ZapA is a bacterial cell division protein, and this version, possibly a single domain of it, comes from the candidate phyla. The site combined an exposed strand with a largely nonpolar surface spread over several helices.

ZapA sequence: MSEPKRVDVEILGQRYAIRSAAPPDYVRQLVDYLERRVKEIRGEAAGQDPGKFLVLAALDITDELFRLRDDRTRSDGDASARVGALLRLLESVVPPR

The starting design was a 72-residue minibinder with two helices and a short strand between them.

Starting sequence: PPGEEEEEEEERRRRMNYRIIGALKVLGAANGVRLEIEPEVLPEPEEDPEVRMIVEAFDELAELLAEVVAAQ

Here is the predicted structure of the unmutated complex.
Amino acid sequence: MSEPKRVDVEILGQRYAIRSAAPPDYVRQLVDYLERRVKEIRGEAAGQDPGKFLVLAALDITDELFRLRDDRTRSDGDASARVGALLRLLESVVPPR
Amino acid sequence: PPGEEEEEEEERRRRMNYRIIGALKVLGAANGVRLEIEPEVLPEPEEDPEVRMIVEAFDELAELLAEVVAAQ
């Protein structure tokens, strides 16, 4: 836990090296989770641009985080507004449907 | 002409790679984990304004989520 570990992964056909203090098995779980959420958001609409589903997955993860935290996180309007603004910015770079 | 189509495909691939990296950072931050992600085949940061915006937006979002998690 005290020293970074390297995990080599392939995500949507691209290779990455991930370094983290977290255990390698946990890092692989995070990658698997991301790919599953992208597939869930895409559903049967197997479009040619998986990139837009990555942005939507990040939105979904962020929204889920706020739901899992208690009301104090949601009542912090400044943080929530900043998150919302950033998500809208990311949505603007998603290719048209 | 072939140069135009190849250039557009490469731009799309770069934007996808930075979106993958960004989404992973956000997911890590949401779970209290810091991830340093290096693509194996990606050149230096692109001067493409859209790529720059993608990188900056995801990085800032990950930092905000890390702050939210740490306040726990």
């Amino acid at each position: 836990m005290s020293e970074p570990k390297r995990v080599d992964v392939e995500i949507l056909g691209q290779r990455y090296a991930i370094r983290s203090a977290a255990p390698p098995d946990y890092v692989r779980q995070l990658v698997d989770y991301l790919e599953r959420r992208v597939k869930e958001i895409r559903g049967e609409a197997a479009g040619q641009d998986p990139g837009k589903f990555l942005v939507l997955a990040a939105l979904d993860i962020t929204d889920e985080l706020f739901r899992l935290r208690d009301d104090r996180t949601r009542s912090d309007g400044d943080a929530s507004a900043r998150v919302g603004a950033l998500l809208r910015l990311l949505e603007s770079v998603v290719p048209p449907r | 002409p072939p140069g135009e189509e190849e250039e557009e495909e490469e731009e799309r691939r770069r934007r996808m790679n930075y979106r993958i990296i960004g989404a992973l950072k956000v997911l890590g931050a949401a779970n209290g984990v810091r991830l340093e992600i290096e693509p194996e085949v990606l050149p230096e940061p692109e001067e493409d304004p859209e790529v720059r915006m993608i990188v900056e937006a995801f990085d800032e979002l990950a930092e905000l989520l890390a702050e939210v998690v740490a306040a726990q």

All structures and outcomes here were computed from modelled interfaces, and none was measured. Each candidate was compared with the parent sequence, the best design up to that point. Swaps are always in the binder, and the residues they touch are ZapA's.

## Candidate 1: positions 28 and 61

Glycine 28 to phenylalanine came with leucine 61 to phenylalanine. The glycine had grazed ZapA's Leu30, and the leucine had rested on Val83 and Leu87. The candidate ranked lower. The new ring at 28 reached Ile18, Val27 and Leu30, while the one at 61 moved to Leu59, Thr62 and Leu86. The added bulk may have disturbed neighboring packing, since the binder's Ile20 and Leu24 both lost contacts.

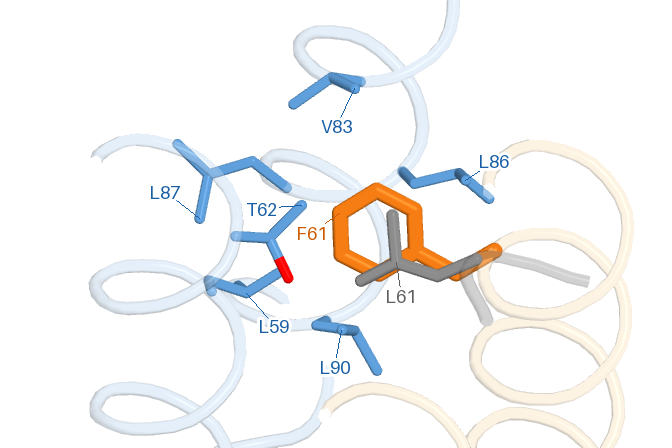
Leucine 61 to phenylalanine near Thr62, Val83, Leu86 and Leu87, with the old side chain gray, the new one orange and ZapA's residues blue. In every panel, a dashed line is a polar contact in that particular model; some don't hold up in repeat predictions, and the text doesn't count them.

## Candidate 2: positions 26 and 36

The swaps were valine 26 to phenylalanine and glutamate 36 to arginine. The valine had brushed ZapA's Ala58 and Thr62, and the glutamate had paired backbone to backbone with Arg19. Computed binding fell sharply, and no reliable pose emerged. The ring may have lacked room, or the new arginine may have repelled ZapA's.

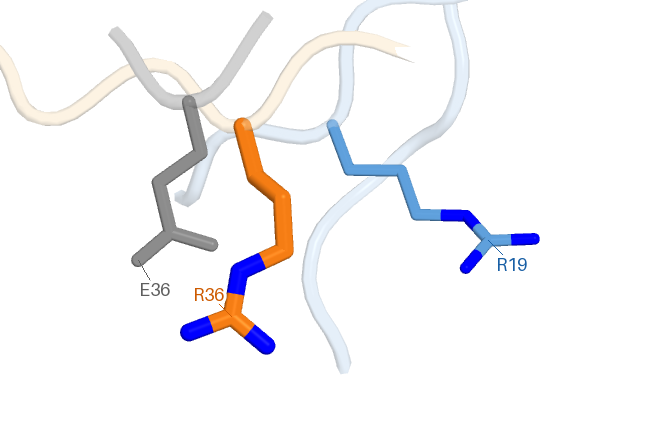
Glutamate 36 to arginine beside ZapA's Arg19.

## Candidate 3: positions 13, 23, 35 and 50

This candidate combined arginine 13 to lysine, alanine 23 to glutamate, leucine 35 to glutamate and glutamate 50 to glutamine. The alanine had sat against ZapA's Leu34 and the leucine against Ile18, while positions 13 and 50 had only skimmed Gln14 and Val93. It ranked far lower and could not be placed with confidence. Burying charges against nonpolar side chains is costly, which makes the new glutamates plausible suspects.

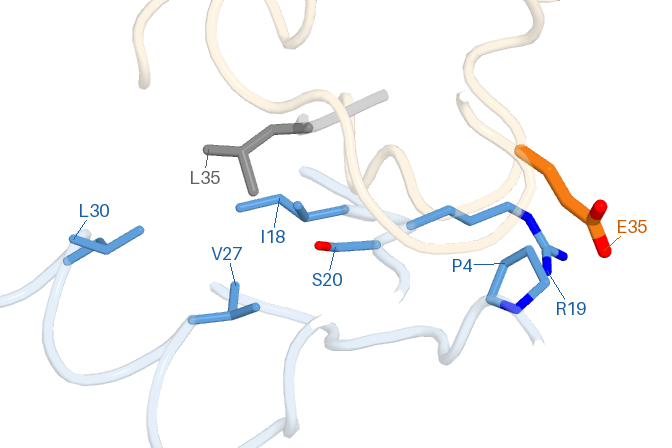
Leucine 35 to glutamate, overlaid on the parent's pose near ZapA's Ile18, Val27 and Leu30.

## Candidate 4: positions 19, 35, 58 and 64

Arginine 19 to glutamine and leucine 35 to glutamate joined phenylalanine 58 to aspartate and leucine 64 to valine. The arginine had lain along ZapA's Gly51, Leu54 and Val55 and hydrogen-bonded to Val93's backbone. Position 35 had touched Ile18, the phenylalanine Val55, Ala58 and Leu90, and position 64 Arg82, Val83 and Leu86. Predicted binding was much weaker, with the pose uncertain. Again, acids had replaced nonpolar contacts, a likely liability.

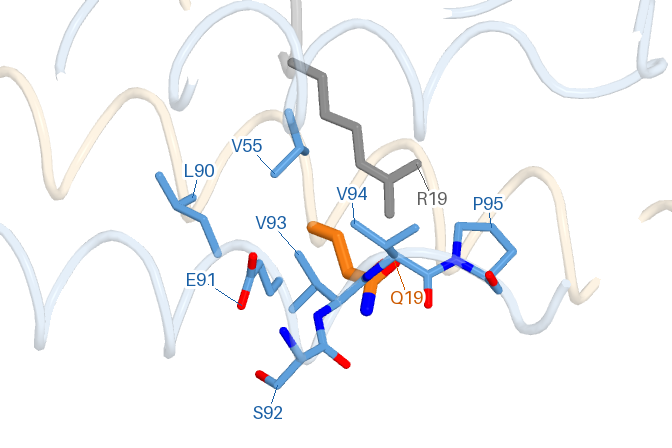
Arginine 19 to glutamine, overlaid on the parent's pose near ZapA's Val55 and Val93.

## Candidate 5: positions 16 and 27

Methionine 16 to glutamine was paired with leucine 27 to proline. The methionine had covered ZapA's Pro50, and the leucine had nestled among Leu30, Tyr33, Leu34 and Ile61. The ranking dropped steeply, and no convincing complex formed. Proline cannot donate a backbone hydrogen bond, so it may have bent the first helix while also removing a well-buried leucine.

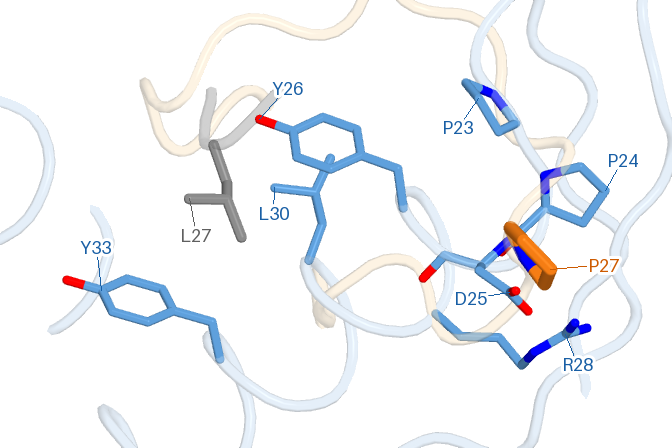
Leucine 27 to proline, overlaid on the parent's pose near ZapA's Tyr26, Leu30 and Tyr33.

## Candidate 6: positions 20, 35, 50 and 58

Isoleucine 20 to methionine arrived with leucine 35 to histidine, glutamate 50 to lysine and phenylalanine 58 to threonine. The isoleucine had touched ZapA's Ile11, Leu12, Tyr16 and Leu54. The others had met Ile18, the edge of Val93 and the patch around Leu90, respectively. Computed binding went down a long way, leaving no trustworthy pose. More polar residues at 35 and 58 perhaps suited their oily surroundings poorly.

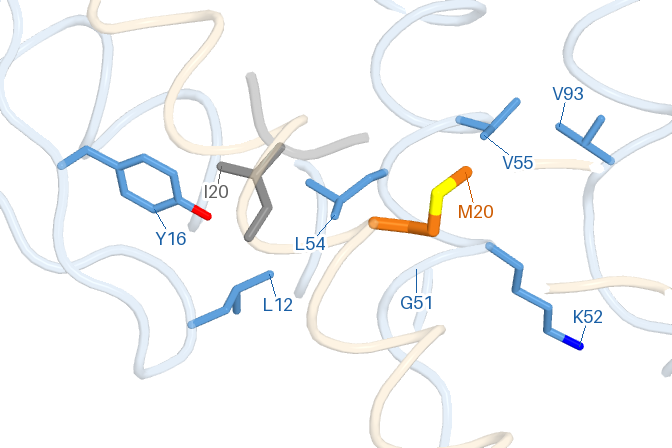
Isoleucine 20 to methionine, overlaid on the parent's pose near ZapA's Leu12, Tyr16 and Leu54.

## Candidate 7: positions 19, 30, 33 and 39

Here the swaps were arginine 19 to leucine, alanine 30 to methionine, valine 33 to asparagine and proline 39 to tyrosine. The arginine had lain by ZapA's Leu54 and Val55, and the alanine just within reach of Ile61 and Leu65. The valine had contacted Ala22, Tyr26 and Leu30, and the proline Tyr16. The candidate ranked much lower, without a dependable pose. Crowding at 30 or 39, or polarity at 33, could have been responsible.

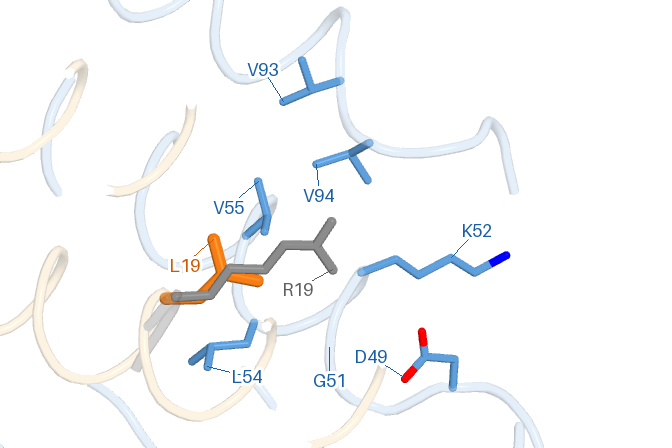
Arginine 19 to leucine near ZapA's Gly51, Leu54 and Val55.

## Candidate 8: positions 23, 24, 39 and 64

Alanine 23 to glutamate and leucine 24 to tyrosine came with proline 39 to arginine and leucine 64 to isoleucine. Positions 23 and 24 had shared ZapA's Leu34, with 24 also touching Ile11 and Val31. The proline had leaned on Tyr16, and position 64 on Arg82, Val83 and Leu86. The design was predicted to bind far more weakly, and its placement was unresolved. A charge and a large ring may have been too much for the snug surface around Leu34.

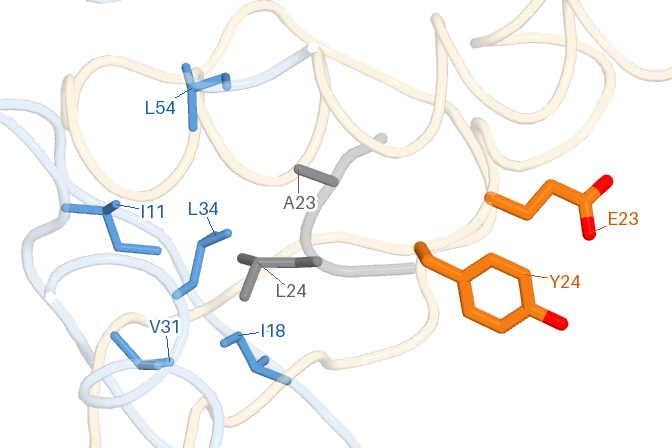
Leucine 24 to tyrosine and alanine 23 to glutamate, overlaid on the parent's pose near ZapA's Ile11, Val31 and Leu34.

## Candidate 9: positions 19, 41, 58 and 68

Arginine 19 to leucine returned, alongside valine 41 to glutamate, phenylalanine 58 to methionine and valine 68 to isoleucine. The arginine had lain by ZapA's Gly51, Leu54 and Val55, and position 41 had lacked a steady partner. The phenylalanine had touched Val55, Ala58 and Leu90, and position 68 Phe66.

Computed binding went up, and this became the parent sequence. The new leucine retained Gly51 and Leu54, the methionine retained Leu90, and the isoleucine extended to Arg69 and Ala79. Keeping the contacting side chains nonpolar probably helped, though no swap can be credited alone. The leucine at 19 was evidently tolerable in this company.

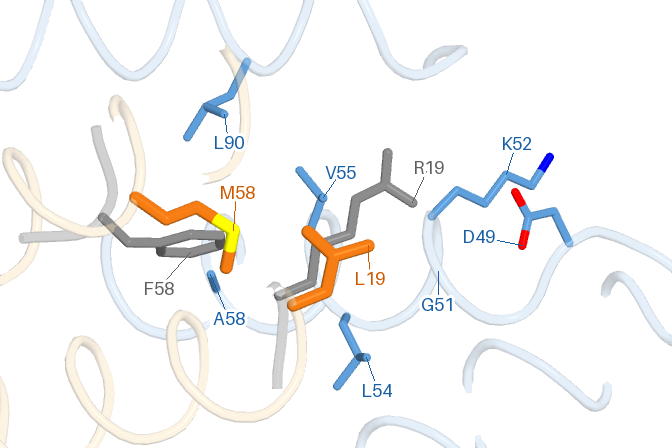
Arginine 19 to leucine and phenylalanine 58 to methionine near ZapA's Gly51, Leu54, Val55 and Leu90.

## Candidate 10: positions 26 and 58

Valine 26 to leucine accompanied methionine 58 to valine. The old residues had touched ZapA's Ala58 and Leu90, respectively. This pair ranked far lower. Both contacts survived and the leucine added Leu59, but the binder's Ala23 and Leu24 lost ZapA's Leu34. A larger residue at 26 may have nudged the first helix out of place.

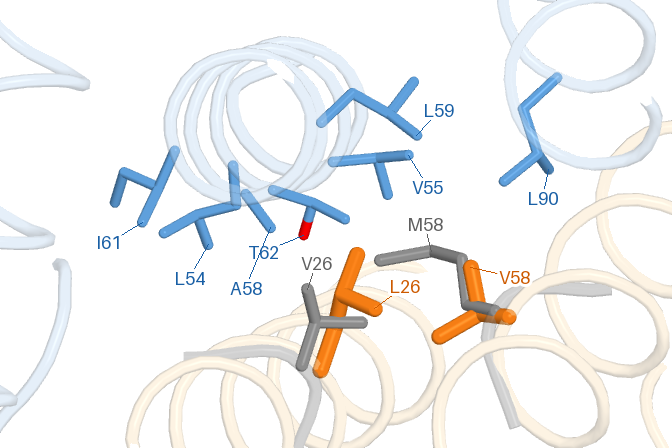
Valine 26 to leucine and methionine 58 to valine near ZapA's Ala58, Leu59 and Leu90.

## Candidate 11: positions 24, 27, 61 and 64

The swaps were leucine 24 to glycine, leucine 27 to phenylalanine, leucine 61 to valine and leucine 64 to tryptophan. The first two leucines had covered ZapA's helix from Leu30 to Leu34, plus Ile11 and Ile61. The others had shared Val83, with 64 also on Arg82. Predicted binding collapsed, and no credible pose was found. Shrinking some side chains while enlarging others probably left both gaps and clashes.

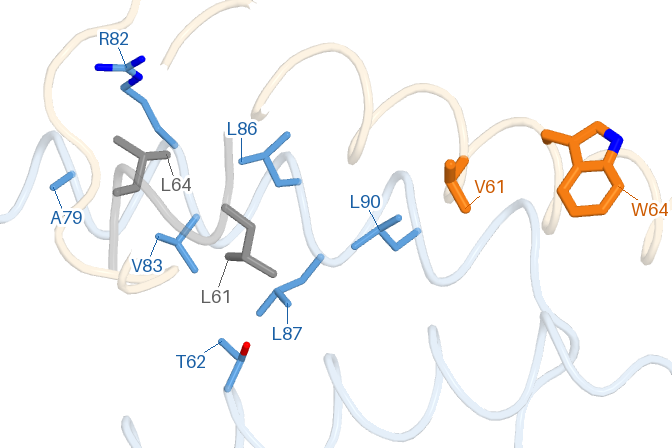
Leucine 64 to tryptophan and leucine 61 to valine, overlaid on the parent's pose near ZapA's Arg82, Val83 and Leu86.

## Candidate 12: positions 20 and 40

Isoleucine 20 to threonine was tried with glutamate 40 to leucine. The isoleucine had contacted ZapA's Ile11, Leu12, Tyr16 and Leu54, and the glutamate had lain against Arg15, pairing with its backbone.

The candidate was predicted to bind more tightly and became the parent sequence. The threonine kept all those partners except Leu12. The leucine preserved the backbone bond and spread across Arg15, Tyr16 and Ala17, while the binder's Arg13 gained a hydrogen bond to ZapA's Gln14. Better coverage of the strand is a plausible reason, although the swaps were not separated.

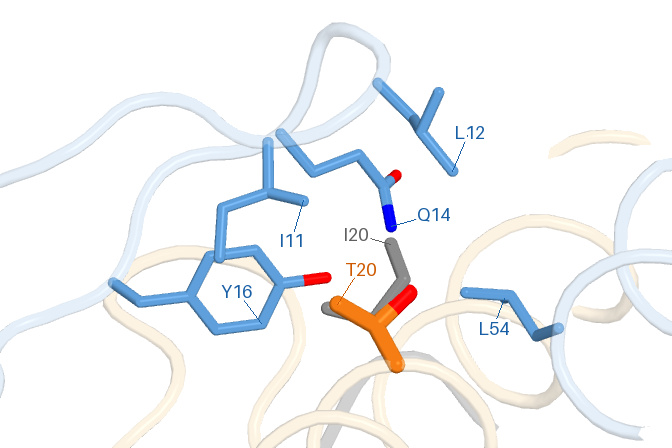
Isoleucine 20 to threonine near ZapA's Ile11, Leu12, Tyr16 and Leu54.

## Candidate 13: positions 17 and 64

Asparagine 17 to glutamine came with leucine 64 to aspartate. The asparagine had hydrogen-bonded to ZapA's Gln14 and Tyr16, and the leucine had touched Ala79, Arg82 and Val83. Computed binding went down. The glutamine lost the bond to Tyr16, and the aspartate formed a salt bridge with Arg82 but left Ala79 and Val83. The charge pair apparently did not repay those losses.

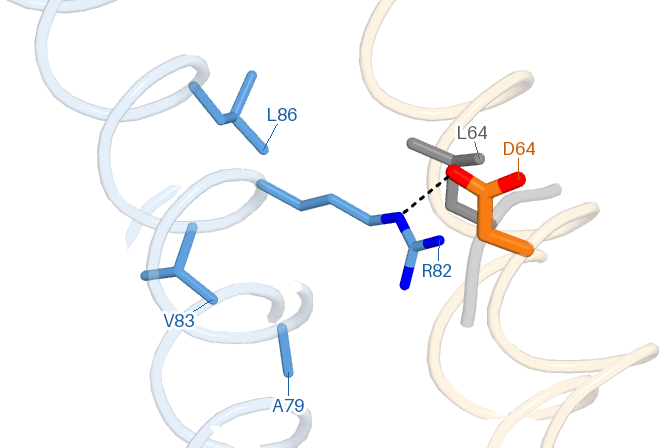
Leucine 64 to aspartate near ZapA's Ala79, Arg82 and Val83.

## Candidate 14: positions 21, 40, 41 and 68

Isoleucine 21 to alanine and leucine 40 to phenylalanine joined glutamate 41 to valine and isoleucine 68 to valine. Position 21 had touched ZapA's Tyr16, 40 had covered Arg15 through Ala17, 41 had bonded to Arg15's backbone, and 68 had met Phe66 and Ala79. The result ranked much lower. The valine at 68 kept its partners, but the other new residues had no steady contact, suggesting a loosened hold on ZapA's strand.

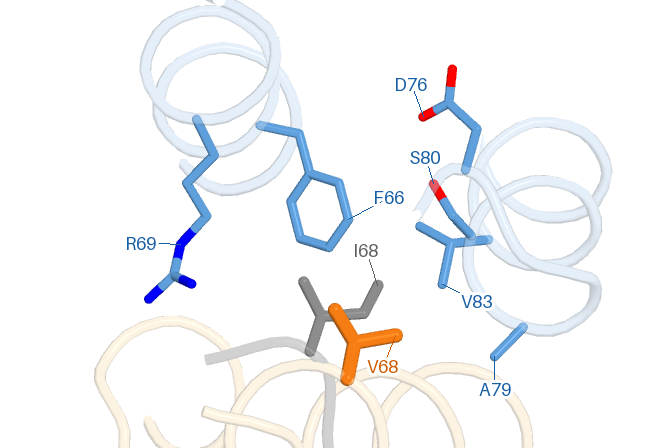
Isoleucine 68 to valine near ZapA's Phe66 and Ala79.

## Candidate 15: positions 13 and 64

Arginine 13 to glycine was combined with leucine 64 to serine. The arginine had hydrogen-bonded to ZapA's Gln14, and the leucine had rested on Ala79, Arg82 and Val83. The model predicted much weaker binding. The glycine had no lasting contact, and the serine offered only a hydrogen bond to Arg82. Both helices had probably lost a useful anchor, and glycine also tends to destabilize helices.

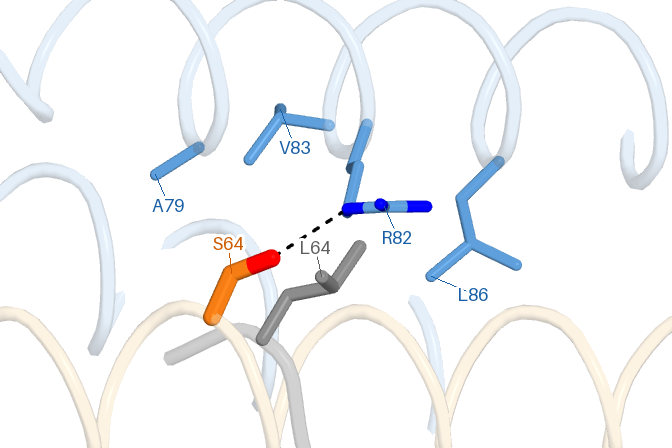
Leucine 64 to serine near ZapA's Ala79, Arg82 and Val83.

## Candidate 16: positions 40 and 68

Leucine 40 to glutamine went with isoleucine 68 to methionine. The leucine had spanned ZapA's Arg15 through Ala17, and the isoleucine had touched Phe66 and Ala79. The ranking fell. The glutamine gained a hydrogen bond to Asp8 but lost Ala17, while the methionine kept its partners and added a backbone hydrogen bond with Arg69. These bonds may have been worth less than the lost packing and the binder's lost Arg13 bonds to Gln14.

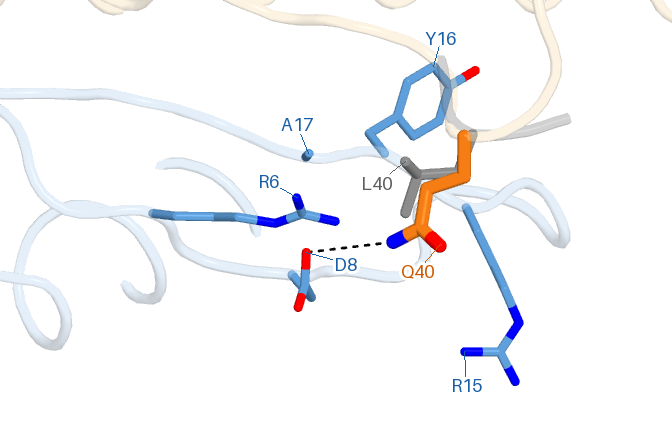
Leucine 40 to glutamine near ZapA's Asp8, Arg15, Tyr16 and Ala17.

## Candidate 17: positions 34 and 54

The swaps were arginine 34 to leucine and isoleucine 54 to methionine. The arginine had made a backbone hydrogen bond with ZapA's Ser20, and the isoleucine had touched Val93. Computed binding was essentially unchanged, so the parent sequence stayed. The backbone bond persisted, presumably indifferent to the side chain, and the methionine added Val55 and Leu90 without a net benefit.

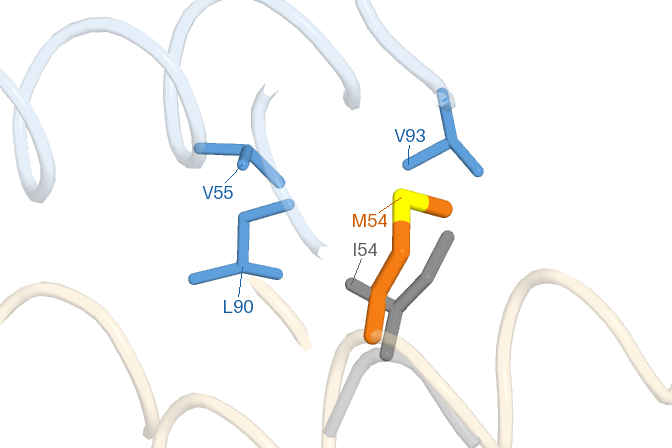
Isoleucine 54 to methionine near ZapA's Val55, Leu90 and Val93.

## Candidate 18: positions 24, 40, 60 and 68

Leucine 24 to asparagine and leucine 40 to phenylalanine came with glutamate 60 to aspartate and isoleucine 68 to leucine. Position 24 had touched ZapA's Leu30, Val31 and Leu34, and 40 had covered Arg15 through Ala17. The glutamate had formed a salt bridge with Arg82, and 68 had met Phe66 and Ala79.

The candidate ranked lower. The asparagine retained only Leu34 and the shorter acid lost the salt bridge, either of which could have hurt. Position 68 kept its partners, and this time the phenylalanine stayed on the strand and reached Asp8.

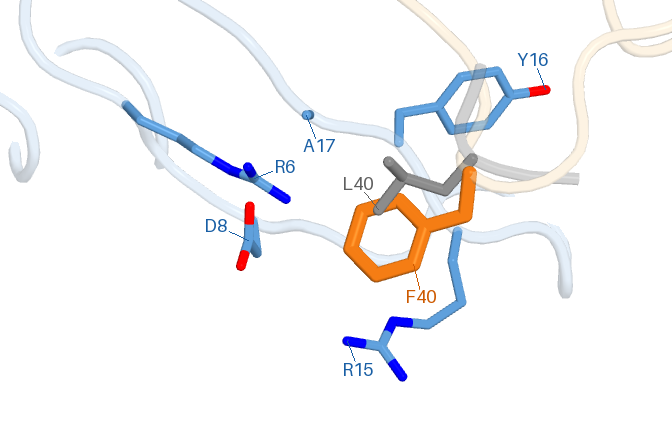
Leucine 40 to phenylalanine near ZapA's Asp8, Arg15, Tyr16 and Ala17.

## What ZapA wants from a binder

Candidate 12 was the best overall, ranking far above the start with a confidently predicted interface. It carried Leu19, Glu41, Met58 and Ile68 from candidate 9, plus its own Thr20 and Leu40.

Final sequence: PPGEEEEEEEERRRRMNYLTIGALKVLGAANGVRLEIEPLELPEPEEDPEVRMIVEAMDELAELLAEIVAAQ

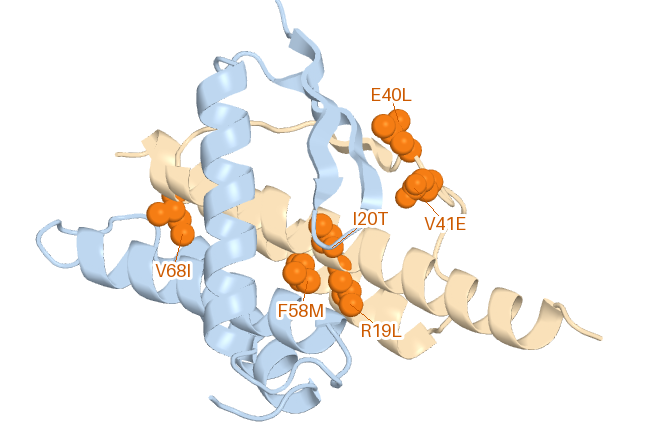
The final complex, with ZapA pale blue, the binder pale orange and side chains that differ from the start as orange spheres.

Because swaps always came in groups, preferences at single positions remain inferences. In the binder's first helix, the predictions favored compact nonpolar residues: Ala23, Leu24 and Leu27 around ZapA's Leu34, and Val26 against its Ala58. The binder's Leu19 and Thr20 covered ZapA's Leu54, while Arg13 and Asn17 supplied hydrogen bonds to its Gln14.

The binder's backbone at 36, 38 and 40 paired with ZapA's strand, with the binder's Leu35, Ile37 and Leu40 packed alongside. In the second helix, the predictions favored methionine at 58 against ZapA's Leu90, leucines at 61 and 64 against Val83, and isoleucine at 68 against Phe66. Glutamate at 60 had the length to reach ZapA's Arg82.

They weighed against designs with charged or polar residues at 23, 24, 35 or 64, larger residues at 26, or proline within the first helix. Extra contacts alone did not ensure a higher rank, and new polar bonds generally seemed a poor trade for well-fitted nonpolar packing.